The target is an acyl-CoA thioesterase from Bacteroidota.

Target sequence: MNYDTFTLNITVNSTHIDDMQHVNNVVYLQWVQEVALAHWNTVNEDIRKKYNWVALRHEIDYKSQGFVGDELIAQTWVHSFEGVKSIRMVQIIRTTDNKLLAEARSTWCLLNAANNRPTKVPDEIRNSIHAEV

Starting binder sequence: MEDLDSDGERKLYLITVYDSDDVEVLEEEVNAKTFFEAFEQVFRIMKENGLDPKEYSPDAENIILSSNHAYELLAELR

The two are predicted to dock like this:
């Protein structure tokens, strides 16, 4: 199955850094949520307004450290839609040496915005995020 | 995305840590206001157990919210 990959550029600055002079581990989770939201925001507003996503689970692998001045990309795609859920992947990569700094697997639950109840992921979302090649 | 993690109310999270073979090596339930706070607790617990984040895969799940939608998923399979 081919997935549409969405990319966000990140420049590491001093607000991202902990006392040990590298990117705080929690900041990677912030970027995971930011790139997921940015990807969702590419979907047509008429579709988006009918739904909300809530995070159920985040699993993060920390592979290498990031430092001030690093130029990163956050790449994300939806691996699968499973009933009311989506499994989303994120990779955070330093562009200067192509080093994987972190990767995450997140589980999101789709809610009907009108009643806040879980709802099966509809074709209109599957066709909007999961792009055909 | 939904801001349930930012409502200020403490939630119950299941913390699981996996090794490189995806085998669970740690499981804890914690109260936290957000996933960010839950992960901070994960890192503290990992340090107390001698687990380096680079060698293990931390995982946090909002178990109250996850439990509430499990019934809906089963109903969809009928």

All structures and outcomes described here are computational predictions, not experimental measurements.

## Design 1: M1E + P53V

The starting binder is the first parent. Its terminal M1 lies against target A36, W53 and W108, while its loop residue P53 grazes target N25 and Y62.

The modelled interface deteriorates sharply, and the parent is kept. The variant cannot be placed reliably. A charged glutamate probably suits the tryptophans less well than methionine does, though losing the rigid proline may also matter.

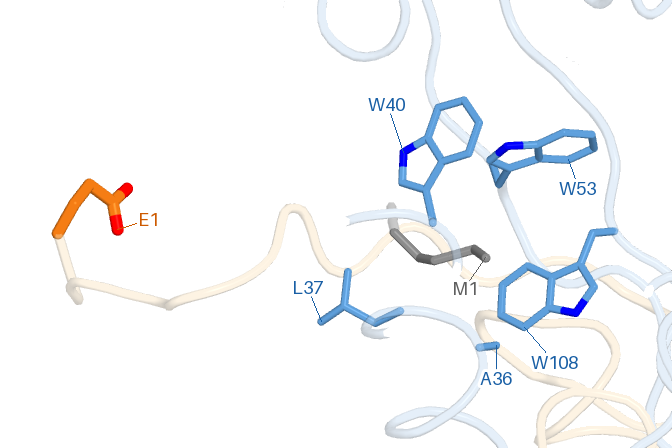
M1E is overlaid on the parent's pose, with the old side chain gray, the new one orange, and target A36, W53 and W108 among the residues in blue. Each close-up shows one of several predicted models, with close polar atoms joined by dashes; the text follows the consensus of the predictions, so the two can differ.

## Design 2: A60M + L65Q

Binder A60, in strand 3, shares a backbone hydrogen bond with target H58. Binder L65, in helix 2, rests on target V54 and L56.

A large deterioration follows, so neither edit is retained. No dependable binding mode emerges. Glutamine brings a polar amide to a hydrophobic patch, and methionine may crowd the paired strands; either could be responsible.

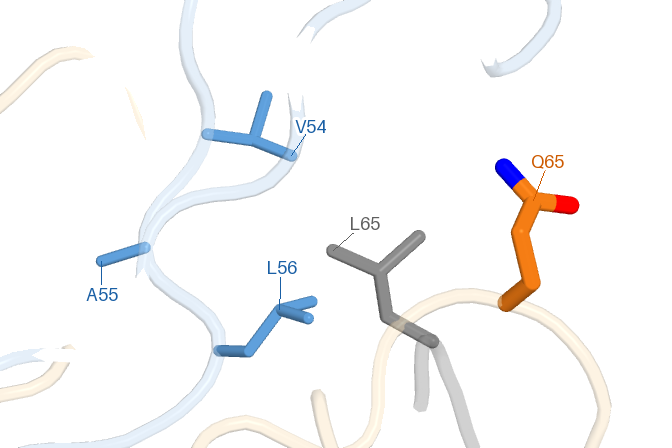
L65Q is overlaid on the parent's pose beside target V54, A55 and L56.

## Design 3: D59I + H69V

In strand 3, binder D59 forms a salt bridge with target R57 but also sits near the like-charged target E59. In helix 2, binder H69 touches target C109 and P118.

The modelled interface improves greatly, and this design becomes the parent. Binder I59 lies against both target R57 and E59, giving up the salt bridge but escaping the repulsion. Its branched side chain also suits a strand. Binder V69 keeps the histidine's nonpolar partners, arguably as a better chemical match. The two contributions cannot be separated.

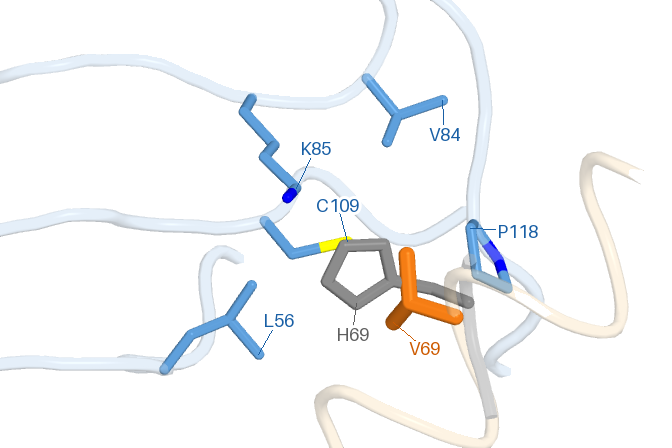
H69V is shown with target L56, V84, K85, C109 and P118.

## Design 4: F35Y + S66L

Binder F35, in helix 1, lies along the target strand from A55 to H58. Binder S66, in helix 2, only brushes target L56.

The parent stays, as the modelled interface deteriorates severely. The variant's position on the target is uncertain. Both edits add bulk, and the site around the ring may be too closely fitted to take a hydroxyl without adjustment.

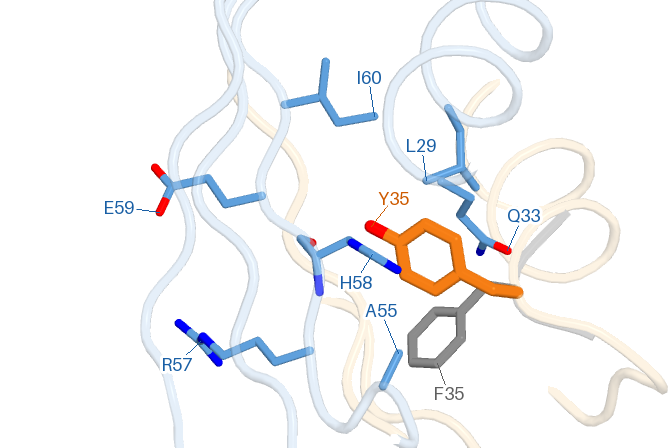
F35Y is overlaid on the parent's pose near target L29, A55, R57 and H58.

## Design 5: I59N + A60L

Binder I59 covers target R57 and E59, and its neighbour A60 pairs with the backbone of target H58.

Together the edits make the modelled interface deteriorate greatly, and both are dropped. The new residues keep those contacts, but binder L4 leaves target V54 and binder V69 leaves target P118. A bulkier leucine may unsettle the binder's seating, or asparagine may support the strand less well than isoleucine.

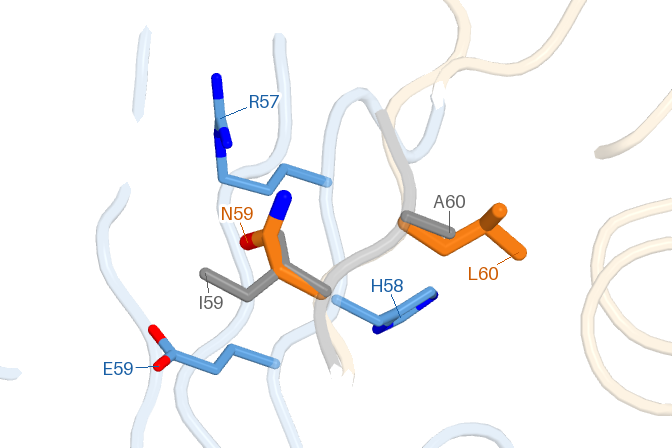
I59N + A60L is shown against target R57, H58 and E59.

## Design 6: M1S + L65A

Binder M1 nestles among target A36, L37, W53 and W108, while binder L65 covers target V54 and L56.

The modelled interface deteriorates, leaving the parent in place. Binder S1 finds no lasting partner, and binder A65 only just reaches target L56. Shortening both side chains probably leaves the hydrophobic patches they covered exposed.

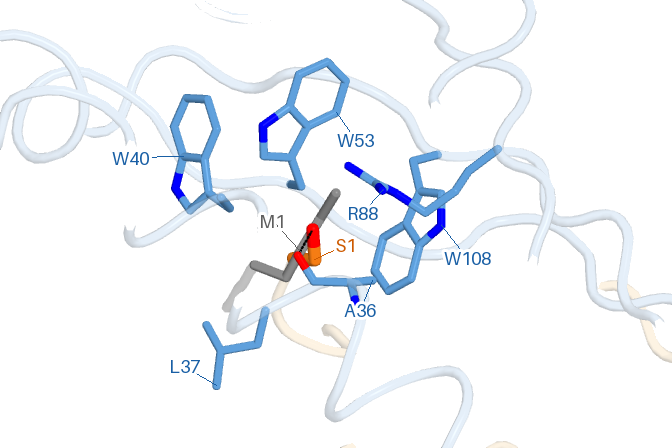
M1S is shown with target residues including A36, L37, W53 and W108.

## Design 7: F35L + P53K

The ring of binder F35 contacts target A55 through H58, and binder P53 leans on target Y62.

Here the modelled interface deteriorates steeply, and the edits are discarded. No trustworthy complex is predicted. Leucine is hydrophobic but lacks the ring's broad face, while lysine replaces a rigid loop residue with a flexible, charged one. Either might disturb the fit.

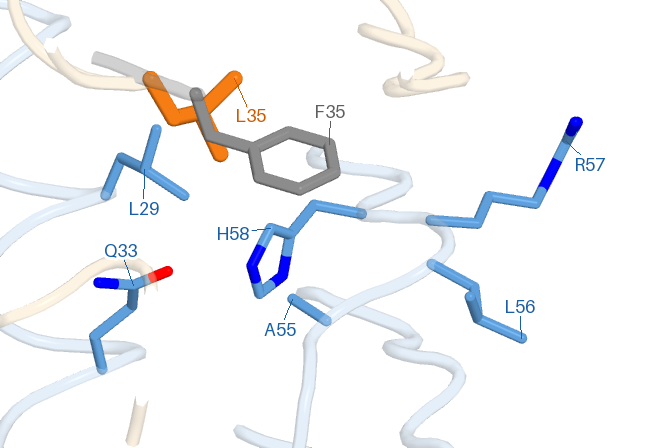
F35L is shown near target L29, Q33 and A55 through H58.

## Design 8: K54N + P58T

Binder K54, in the loop before strand 3, makes glancing contact with target Y62 and K63. Binder P58 hydrogen-bonds through its backbone to target I60 and touches target Y62.

The modelled interface improves, and both edits pass into a new parent. Binder N54 hydrogen-bonds to target N25. Binder T58 keeps the backbone bond, although neither it nor binder P53 now rests on target Y62. The gain may come from the new hydrogen bond, from removing a positive charge near target K63, or from threonine's preference for strands.

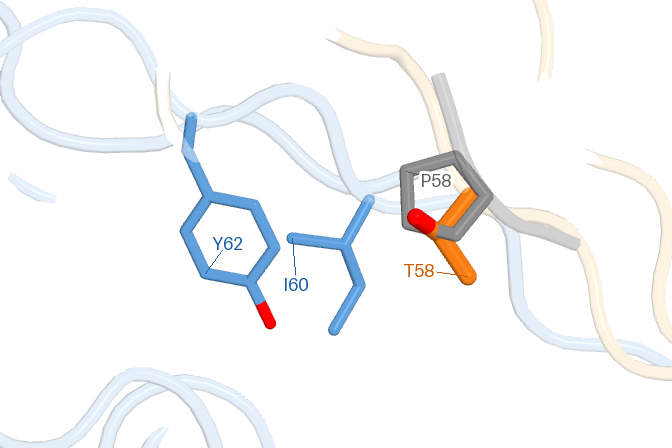
P58T is shown beside target I60 and Y62.

## Design 9: F39Q + E61W

From helix 1, binder F39 reaches target L29, H58 and I60. Binder E61, in strand 3, lies against target R57.

The result is a large deterioration, and the parent stands. The variant has no well-defined placement. Glutamine is probably a poor substitute for a ring in this largely nonpolar site, and tryptophan removes a negative charge beside the arginine.

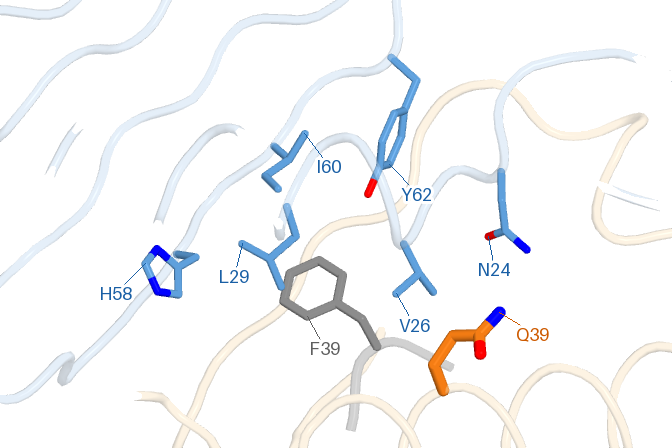
F39Q is shown among target V26, L29, H58, I60 and Y62.

## Design 10: F39K + F43E

These binder phenylalanines lie a helical turn apart, F39 against target L29, H58 and I60, and F43 against target N25, V26 and Y62.

With both replaced, the modelled interface deteriorates drastically, so the pair is rejected. The prediction settles on no credible arrangement. Burying charged groups here would mean stripping away their water, a likely cost on top of losing the rings.

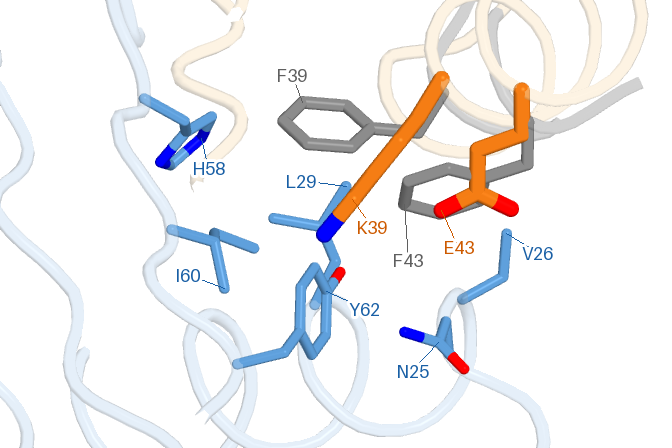
F39K + F43E is overlaid on the parent's pose near target N25, V26, L29, H58, I60 and Y62.

## Design 11: F39N + N62V

Binder F39 spans target L29, H58 and I60, while binder N62 makes a backbone hydrogen bond with target L56.

The modelled interface deteriorates markedly, and the parent is unchanged. Binder V62 preserves the backbone bond, but binder N39 reaches only target L29. Binder P53 and S57 gain contacts with target N25 and D61, respectively, while binder L65 loses target V54 and L56, and binder V69 loses target C109. Asparagine seems too small and polar to fill the site, though valine may share in dislodging helix 2.

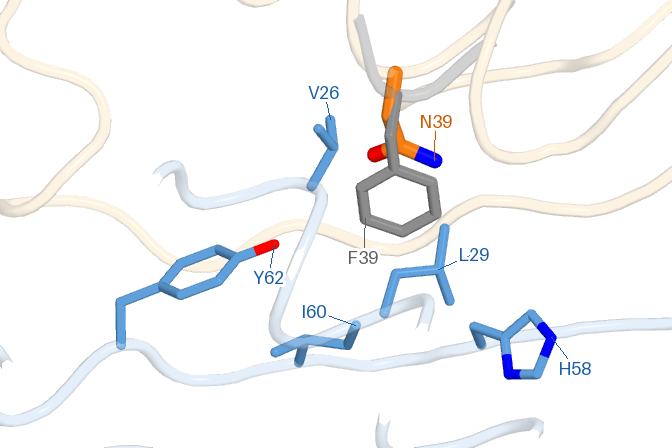
F39N is shown with target V26, L29, H58, I60 and Y62.

## Design 12: F35H + F39W + A60Y

All three binder residues meet target H58: F35 while lying along target A55 to R57, F39 while touching target L29 and I60, and A60 through its backbone.

None of the edits survives, because the modelled interface deteriorates heavily. The binder's docking is unresolved. Aromatic character alone appears insufficient: histidine is more polar than phenylalanine, and the two enlarged side chains may compete for space.

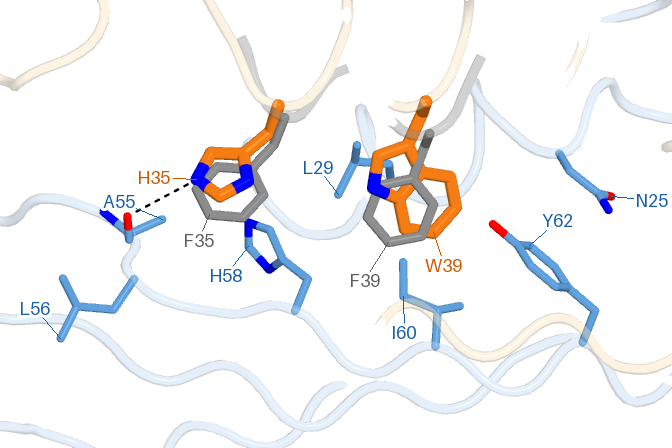
F35H + F39W is shown near target L29, A55, L56, H58 and I60.

## Design 13: F35Y + L65V

Binder F35 follows the target strand from A55 to H58, and binder L65 sits on target V54 and L56.

The modelled interface deteriorates by a wide margin, and the parent remains. Binder Y35 hydrogen-bonds to the backbone of target A55 and L56, but its ring covers only target A55 and H58. Binder V65 misses target V54, and binder F39 loses target H58. The new hydrogen bonding apparently cannot repay the lost packing. This agrees with design 4, although neither design tests tyrosine alone.

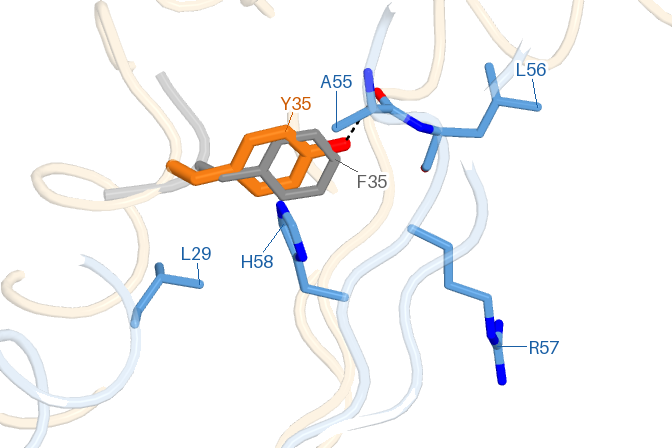
F35Y is shown with target L29 and A55 through H58.

## Design 14: Y56D + E72D

Binder Y56, in strand 3, lightly touches target I60, D61 and Y62. Binder E72, in helix 2, forms a salt bridge with target R117 and rests on target P118.

The modelled interface deteriorates, and both edits are set aside. Neither aspartate holds a contact, and the binder shifts. Its F39 moves from target H58 and I60 to target N25 and V26, its F35 loses target R57, and its N54 gains a hydrogen bond to target H22. Aspartate may be too short for the salt bridge, and a poor strand former in place of tyrosine.

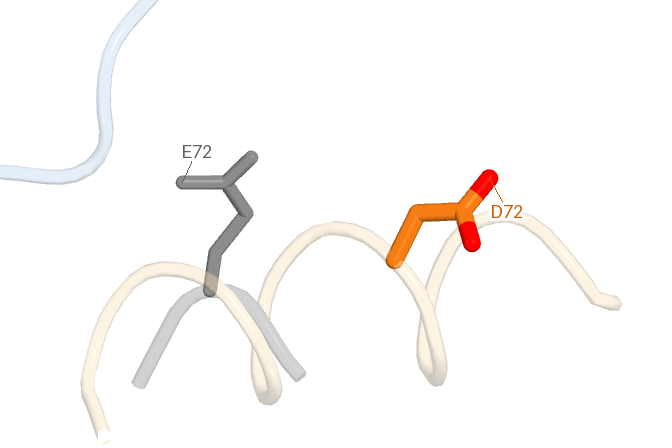
The site of E72D is shown with the parent overlaid on the new pose and no target residue near enough to draw.

## Design 15: I15V + N54F

Binder I15, in strand 1, has no persistent contact with the target. Binder N54 hydrogen-bonds to target N25.

This pair improves the modelled interface and is carried forward. Binder F54 gives up the hydrogen bond and spreads over the target loop of K63, S64 and Q65, while binder P53 gains target N25. Binder V15 remains out of contact, so the ring's broader coverage is the likelier explanation, though an effect within the binder's fold is possible.

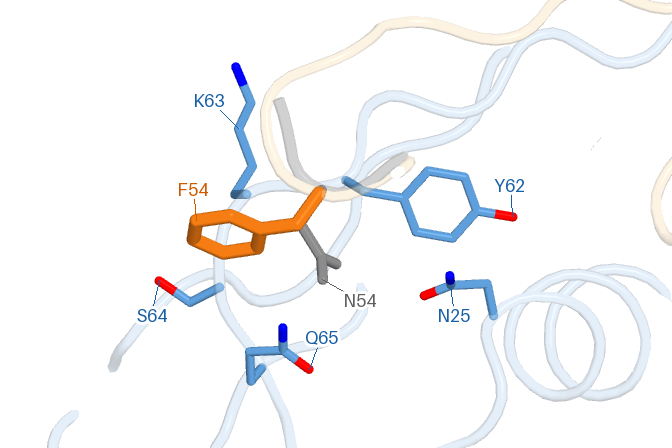
N54F is shown with target N25, Y62, K63, S64 and Q65.

## Design 16: F39D + E72I

Binder F39 occupies the site lined by target L29, H58 and I60. Binder E72 pairs with target R117 and touches target P118.

A severe deterioration of the modelled interface rules out both edits. No convincing complex forms in the prediction. Aspartate introduces charge into a largely hydrophobic site, while isoleucine cannot make the salt bridge, so each probably carries a cost.

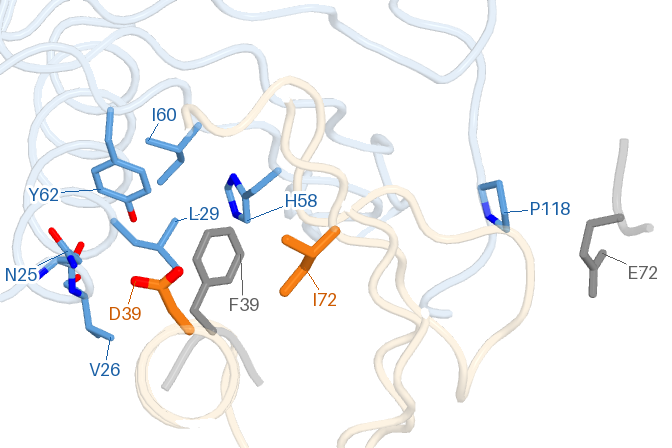
F39D + E72I is overlaid on the parent's pose near target L29, H58, I60 and P118.

## Design 17: D3P + F36I + S57T

Binder D3, in the opening loop, skims target Q33. Binder F36, in helix 1, contacts target V26, L29, Q30 and Q33, and binder S57, in strand 3, hydrogen-bonds to target D61.

The modelled interface improves, making this the parent. Binder T57 keeps the hydrogen bond and adds packing against target E59 and D61. Binder I36 retains the ring's partners except target Q33, and binder P3 has no stable contact. Elsewhere, binder P53 regains target Y62 and binder M1 loses target A36. Threonine's extra methyl group plausibly helps, but no edit is isolated.

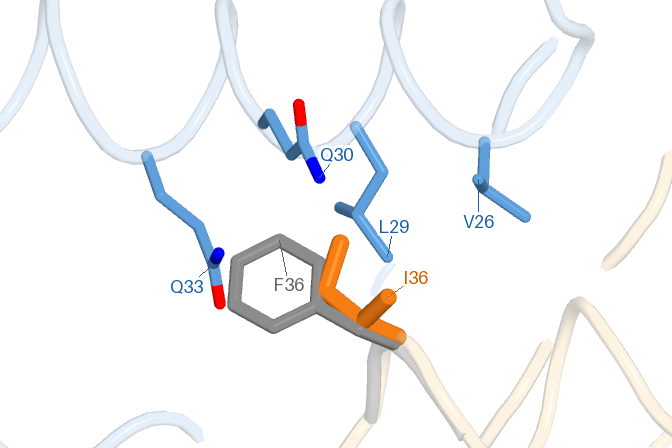
F36I is shown against target V26, L29, Q30 and Q33.

## Design 18: F54N + L65A

Binder F54 now touches target Y28 as well as Y62 through Q65, and binder L65 covers target V54 and L56.

The parent is retained, since the modelled interface deteriorates. Binder N54 recovers its hydrogen bond to target N25, but binder P53 loses its contacts and binder E55 loses its backbone bond to target Y62. Binder A65 scarcely reaches target L56, which binder V69 now touches. Designs 6 and 15 suggest that both smaller side chains could contribute.

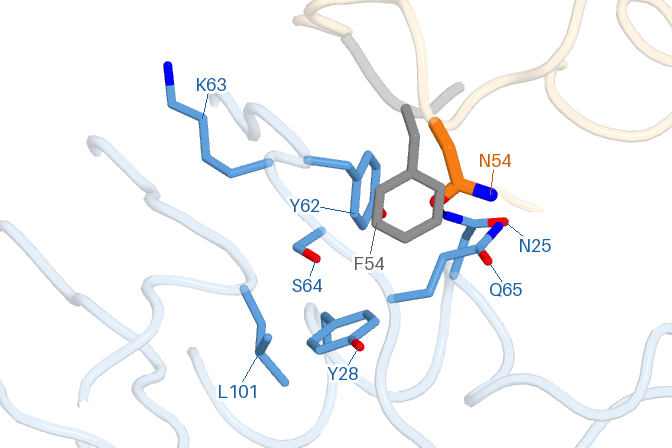
F54N is shown with target N25, Y28, Y62 through Q65, and L101.

## Design 19: E2I + E24A

Both binder glutamates lie in loops. E2 has only marginal contact with target N52, and E24 has no regular target partner.

The modelled interface is essentially unchanged, and the parent is kept. Neither replacement engages the target, which suggests that these side chains contribute little to recognition.

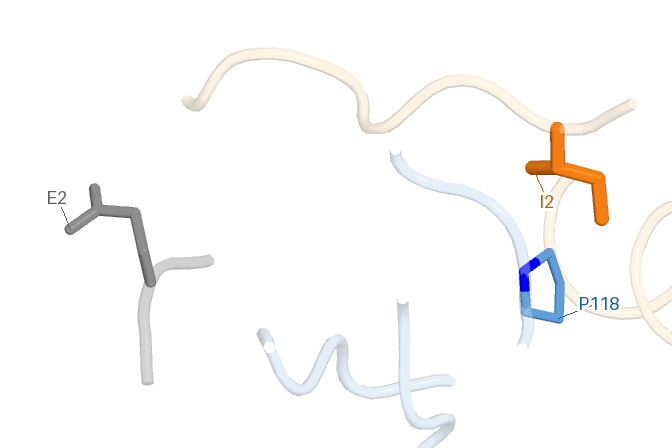
E2I is shown with the parent overlaid on the new pose, together with target P118.

## What the predictions favor

Design 17 is the best overall, with a confidently predicted interface that is greatly improved over the start. It carries D3P + I15V + F36I + K54F + S57T + P58T + D59I + H69V.

Final binder sequence: MEPLDSDGERKLYLVTVYDSDDVEVLEEEVNAKTFIEAFEQVFRIMKENGLDPFEYTTIAENIILSSNVAYELLAELR

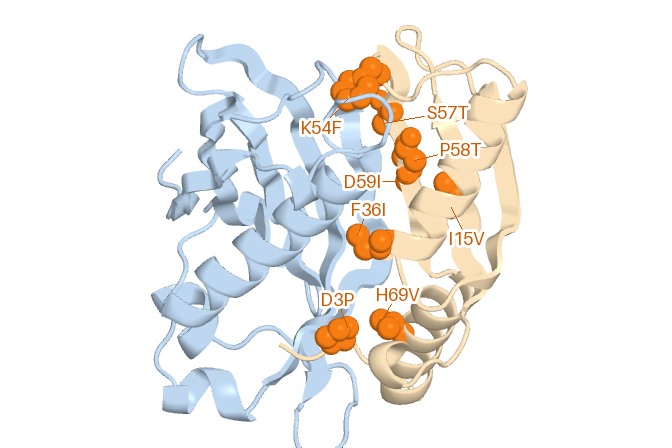
The final complex shows the target in pale blue and the binder in pale orange, with side chains that differ from the start as orange spheres.

The predictions favor a binder strand that pairs with the backbone of target L56, H58, I60 and Y62. Along it, they favor branched, uncharged residues at binder positions 57 to 59, with T57 hydrogen-bonding to target D61 and I59 covering target R57 and E59. Binder position 60 appears best left small.

Beside this strand, the models prefer phenylalanine at binder positions 35, 39 and 43, facing the target strand and the helix bearing target V26 and L29. Isoleucine serves at binder position 36. At the edges, they favor binder M1 against the target tryptophans, P53 and F54 near target Y62 and the following loop, L65 on target V54 and L56, V69 on target C109 and P118, and E72 reaching target R117.

The changes to avoid are polar or charged replacements for the central phenylalanines, other rings in their place, shorter side chains at binder positions 1 and 65, and loss of the binder's E72 salt bridge. Because every design combines edits, these preferences are inferences from recurring patterns in the models.